Tuning a helical minibinder against an Arcobacter lipocalin-domain protein

The starting design is a 67-residue minibinder that lays two helices against a lipocalin/cytosolic fatty-acid binding domain-containing protein from Arcobacter. Every structure here is a computer model of the pair, and every binding outcome is a prediction drawn from such models, not a measurement.

Target sequence: MRMLIVLLIFFLSLNAKMPQSINFVDPKLFSGTWFEIARTYNYFERDCLSPSVEYKLVDIDKFEVFNRCYDKNDTQRIIAYEGKAVSKEKNSMASIDMTYFYIFTSEYRIIYLNDYKTAVMASTDLKNIWIMSKSKDIEKDELNKILNFLDDYIDISKLIYSSHS

Starting binder: SAEMLALRQKGQDGKALLQRLLREAQNAPDANSPDGRDKIAEIQASIRGVSAFLVKITADIAEEARQ

The predicted pose of the binder on its target:
Amino acid sequence: MRMLIVLLIFFLSLNAKMPQSINFVDPKLFSGTWFEIARTYNYFERDCLSPSVEYKLVDIDKFEVFNRCYDKNDTQRIIAYEGKAVSKEKNSMASIDMTYFYIFTSEYRIIYLNDYKTAVMASTDLKNIWIMSKSKDIEKDELNKILNFLDDYIDISKLIYSSHS
Amino acid sequence: SAEMLALRQKGQDGKALLQRLLREAQNAPDANSPDGRDKIAEIQASIRGVSAFLVKITADIAEEARQ
């Protein structure tokens, strides 16, 4: 009887708080430059204004990744990071292992995708979230749709918003 | 912060690993081949990147402690 109660509690916890994975993300369609609309906090972007990321497909399952932003402490200066990504599934970019600074490797998943115009990328524990757009802005109704989706999983009041000119 | 201290520790451990990998690549039989030279150059670039990160995060940790 006690074992059944523990299993029910464990089962309910696992199902209630995780978004469904996107089944397929075409690497060619996802490639190119994405502008960051909003993010959760992370150390690597703490000084960033107007961040963007380029995914460049260089092999069937491999990408060069280029992050760029303006330094908020000197807006004429560009902060740039180069990383490498490897798809965890063949021919799909739905999950990637991302390596920055040659030693920081983490798994990220695309948990929202709308016609390759907007996307949400997330760490597997949902502590790191990025709302991204192929355009420098995002339509208000689309942003609200994404925020309503995310509200079931994270505290959206902690999102940090970026603008692009 | 605890995040910055953990990231610095990961960087320090990663640099030590990269320095070991560099020594192994430099001592490999193919070290002077085109593929061997490319591998060595990639590891050296990785060490430069992590070294620059360690300088930056060490300064940020020190600045946080003064506040």

On the binder's first helix, M4 and L7 rest against the target's Y43, with L7 also reaching F44, while K10 lies against target F104 and L18 against target I103. From the second helix, F53 meets the target's Y43 and F44, and I57 and D60 also touch Y43, the aspartate through a hydrogen bond. Salt bridges join binder E42 to target K84, binder K56 to target D47, and binder D60 to target R46.

Each round makes a substitution in the reference, the best design so far, and is judged against it.

The first round makes F53S, and predicted affinity is far lower. The phenylalanine on the second helix lies against the target's Y43 and F44, whereas with serine the binder can no longer be placed reliably. A small hydroxyl side chain probably cannot replace the broad nonpolar surface that meets those rings.

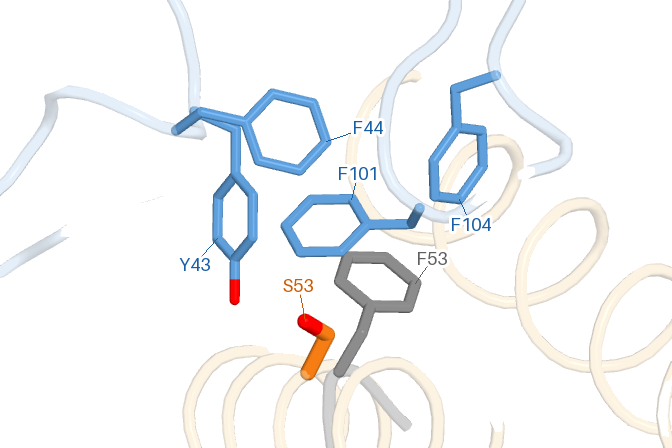
F53S beside target Y43, F44, F101 and F104, with the old side chain in gray, the new one in orange and target residues in blue. Here and below, any dashes link polar atoms that lie close in one sampled model; the description keeps to bonds found in a majority of the models.

With E3D, predicted affinity is essentially unchanged. Near the start of the first helix, the glutamate only grazes the target's Y41, N42 and Y43, and the shorter aspartate makes no lasting contact. There seems to be little to lose here, and the reference stays as it is.

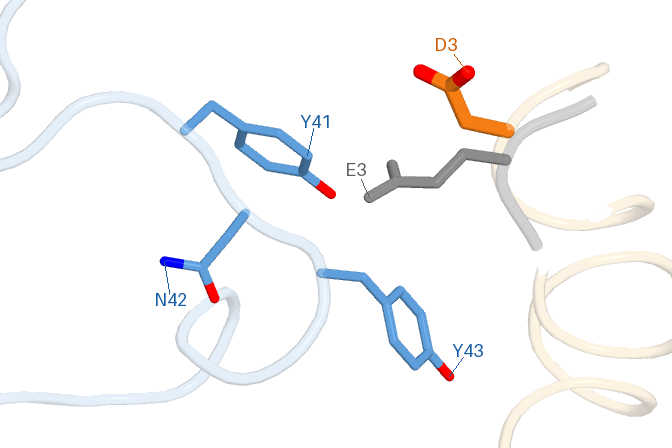
E3D with target Y41, N42 and Y43.

E64D scores above the reference and replaces it. The glutamate, near the end of the second helix, has no stable partner on the target, but the aspartate forms a salt bridge with target R46. Binder D60 now also rests against that arginine, though it comes close to the like charge of target D47. The shorter side chain may hold its negative charge in a better place to meet R46.

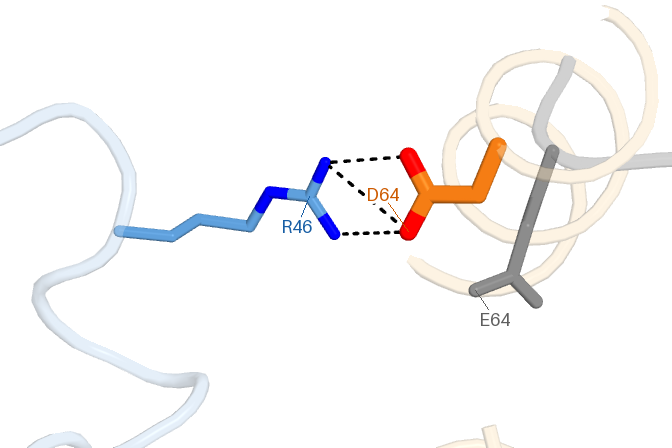
E64D with target R46.

A16P also gives higher predicted affinity, and it is carried forward alongside D64. Neither alanine nor proline at this first-helix position keeps any contact with the target, so the contacts do not explain the gain. Proline usually disrupts a helix, which makes this a poor basis for a general rule.

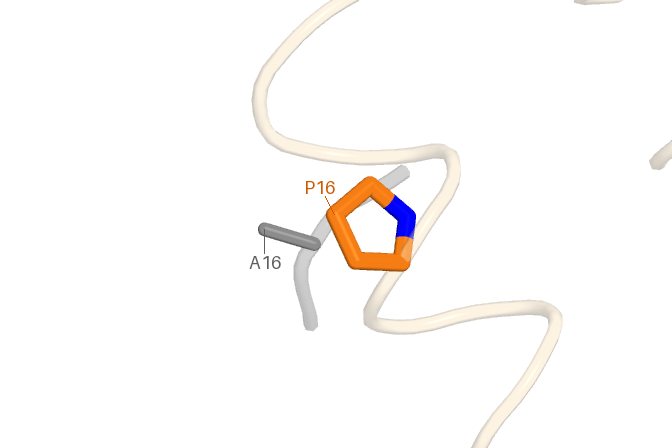
A16P, with no target residue close enough to be drawn.

Next comes I57S, which scores far below the reference. The isoleucine on the second helix presses against the target's Y43 and shares a backbone hydrogen bond with it. The serine variant yields no dependable model of the complex. Serine can still make backbone hydrogen bonds, so the missing hydrophobic side chain is the likelier cause.

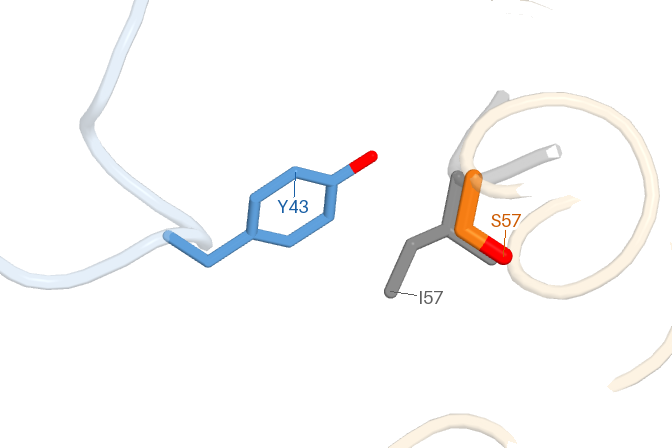
I57S with target Y43.

For L18F, predicted affinity is much lower. In the reference, this first-helix leucine touches the target's Y102 and I103, and phenylalanine touches both as well. The changes show up on the second helix, where binder I43 loses target Y102, V50 loses target F101, and S46 shifts from F101 to Y102. The larger ring may disturb how the two helices sit together on this patch.

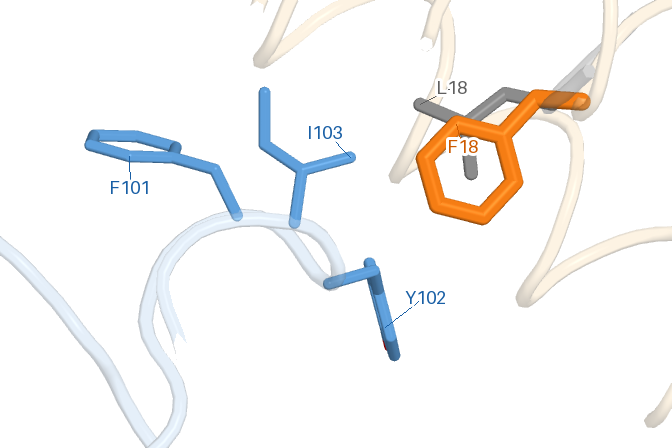
L18F with target F101, Y102 and I103.

I57Y lowers predicted affinity sharply. Where isoleucine fits against the target's Y43, tyrosine leaves the binder without a trustworthy placement. Since both a small polar residue and a large aromatic one fare badly, the position seems to need a nonpolar side chain of about isoleucine's size and shape.

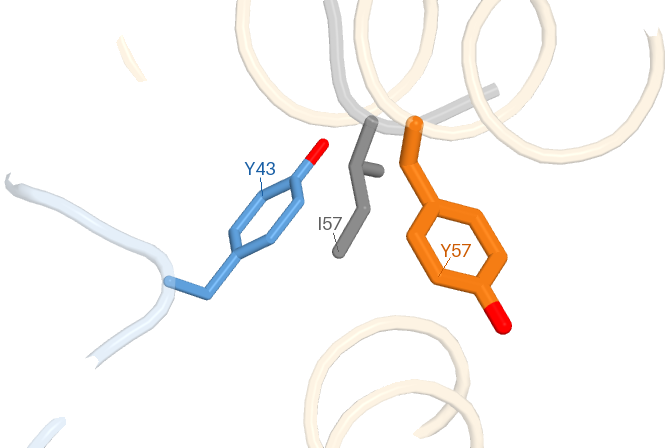
I57Y with target Y43.

F53E lands far below the reference. The phenylalanine here contacts the target's Y43, F44 and F104. Glutamate leaves them all, instead hydrogen-bonding to target Y81 and lying against Y81 and F101. The wider interface shifts too: binder L21 and K39 pick up target Y102 and V50 picks up F104, while L18 loses Y102 and K56 loses its salt bridge to target D47. As with serine, the likely problem is a polar group in a spot suited to a hydrophobic ring, and the new contacts do not compensate.

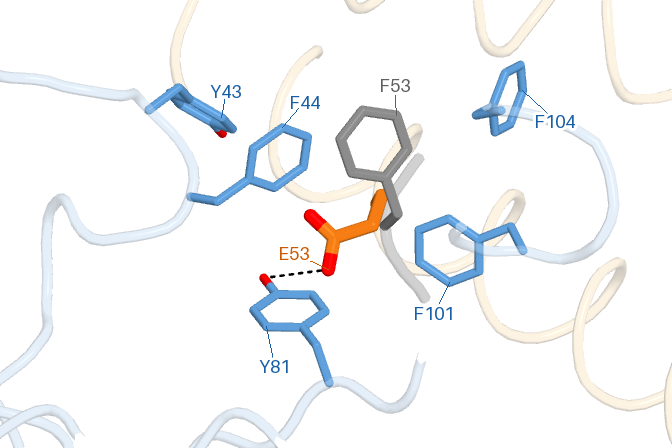
F53E with target Y43, F44, Y81, F101 and F104.

Q9R makes no appreciable difference to predicted affinity and is not kept. Neither glutamine nor arginine at this first-helix position holds on to the target, so the added positive charge has no steady partner there.

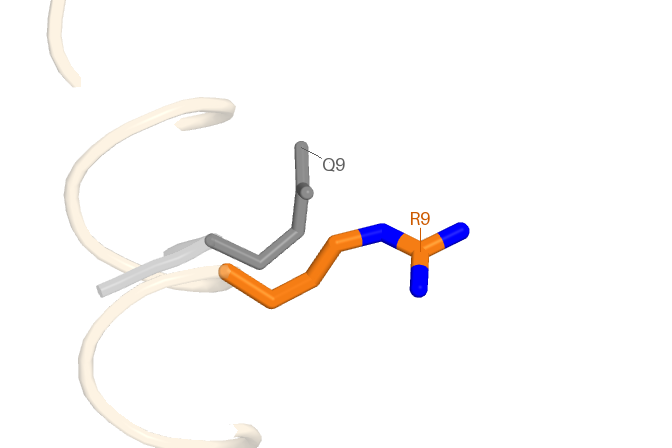
Q9R, with no target residue near enough to be drawn.

G49F scores about level with the reference. The glycine on the second helix only brushes the target's F101, while phenylalanine lies against both F101 and Y81. Binder L21 gains a contact with target Y102, but the neighboring V50 loses its contact with F101. The ring may be trading one contact for another, and glycine stays.

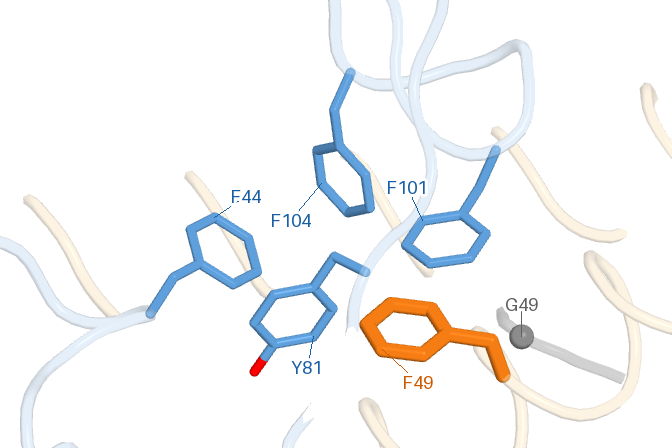
G49F with target F44, Y81, F101 and F104.

With G49Y, predicted affinity again holds steady. Tyrosine reaches the target's F101, which glycine hardly does, and once more binder V50 loses that contact. Both aromatics appear to fit at position 49 without adding much overall, and neither is kept.

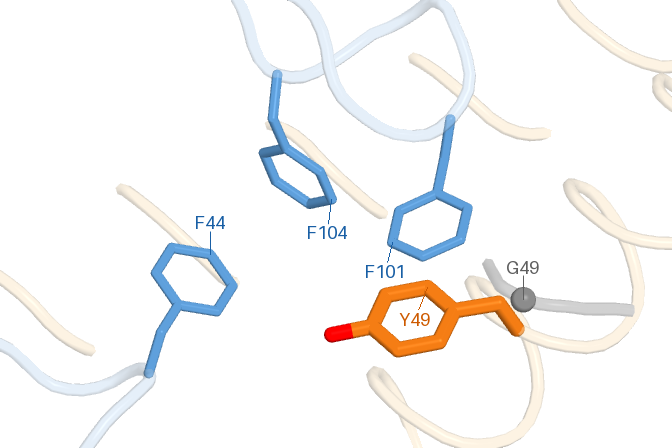
G49Y with target F44, F101 and F104.

G11F gives far higher predicted affinity and becomes the new reference. This first-helix glycine makes only glancing contact with the target's I103 and F104. Phenylalanine settles against target F44, F101 and F104, aromatic residues from two separate stretches of the chain. Further along, binder L17 gains target I103, and binder L21 and K39 gain target Y102. The ring probably fills a hydrophobic space that glycine leaves open, and replacing a flexible glycine may also steady the helix.

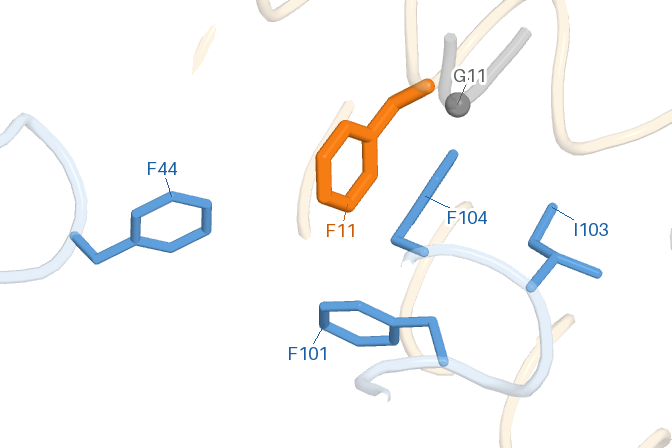
G11F with target F44, F101, I103 and F104.

M4A leaves predicted affinity about where it was, and the reference is unchanged. Methionine, early in the first helix, touches the target's Y43, and alanine gives up that contact. Binder L7, F53, I57 and D60 also surround this tyrosine, which may be why the methionine is dispensable.

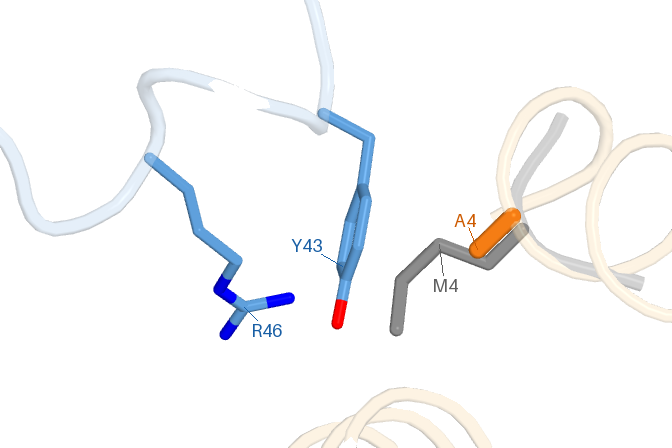
M4A with target Y43 and R46.

K56V scores much the same as the reference, so lysine stays. On the second helix it forms a salt bridge with the target's D47 but also sits near the positive R46, while valine only skims Y43 and R46. Binder D60 no longer rests against R46 or lies close to D47, and binder D64 loses its salt bridge to R46. Attractions and repulsions disappear together and may roughly cancel. The result also cautions against treating the D64 salt bridge as essential.

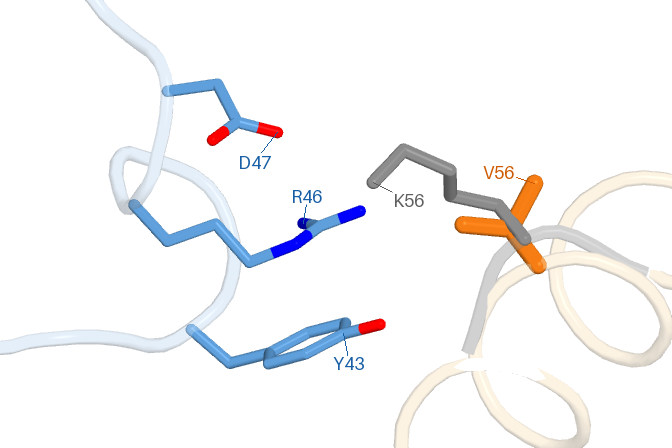
K56V with target Y43, R46 and D47.

After K39R, predicted affinity is little changed, and the substitution is not adopted. Lysine and arginine both lie against the target's Y102 from the second helix. Each offers a long chain with a positive tip, which seems to serve equally well beside this ring.

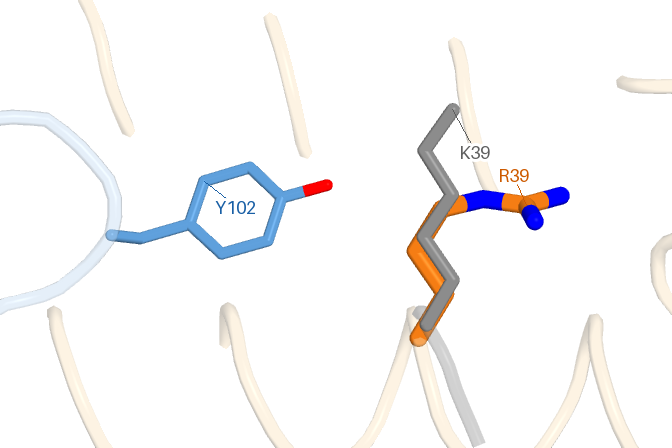
K39R with target Y102.

L17F scores below the reference. Leucine on the first helix contacts the target's I103, and so does phenylalanine. The contacts offer no clear explanation, though a rigid ring may fit less comfortably against the branched isoleucine.

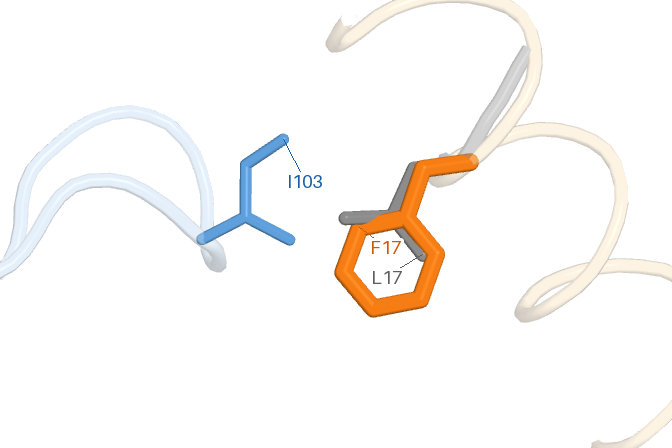
L17F with target I103.

With L21R, predicted affinity is lower. Leucine, one turn further along the first helix, rests on the target's Y102, and arginine keeps that contact. The partner is unchanged, so the cause is uncertain, but a compact nonpolar side chain may suit this spot better than a long, charged one.

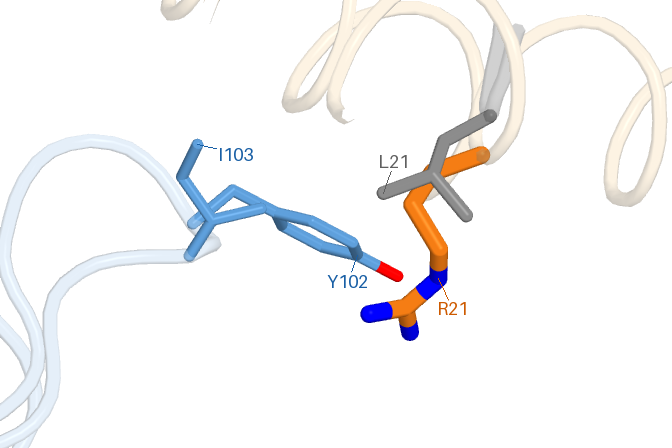
L21R with target Y102 and I103.

The best design overall combines G11F/A16P/E64D. It scores far above the starting design, and its interface is modeled with confidence.

Final binder: SAEMLALRQKFQDGKPLLQRLLREAQNAPDANSPDGRDKIAEIQASIRGVSAFLVKITADIAEDARQ

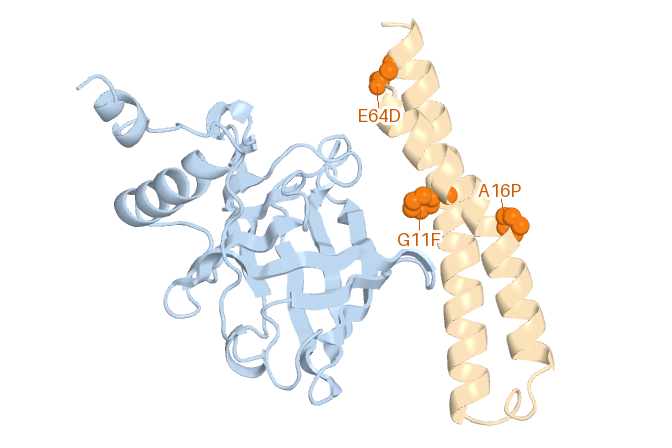
The whole final complex, with the target in pale blue, the binder in pale orange and the side chains that differ from the start as orange spheres.

The predictions favor a binder that covers the target's largely aromatic surface at Y43, F44 and F101 through F104 with well-fitted hydrophobic side chains. The clearest preferences are phenylalanine at binder position 11, against target F44, F101 and F104, phenylalanine at 53, against Y43 and F44, and isoleucine at 57, against Y43. Leucines at binder positions 17, 18 and 21 suit the target's Y102 and I103. Beyond this core, the models prefer aspartate to glutamate at 64, near target R46, and proline to alanine at 16, for reasons the contacts leave open.

The changes to avoid, on these predictions, are small polar or acidic residues at 53, serine or tyrosine at 57, phenylalanine at 17 and especially 18, and arginine at 21. Binder positions 3, 4, 9, 39, 49 and 56 tolerate the substitutions tried without benefiting from them. Added bulk is favored where it appears to fill an open space among the target's rings, as at 11, and disfavored where a leucine or isoleucine already fits.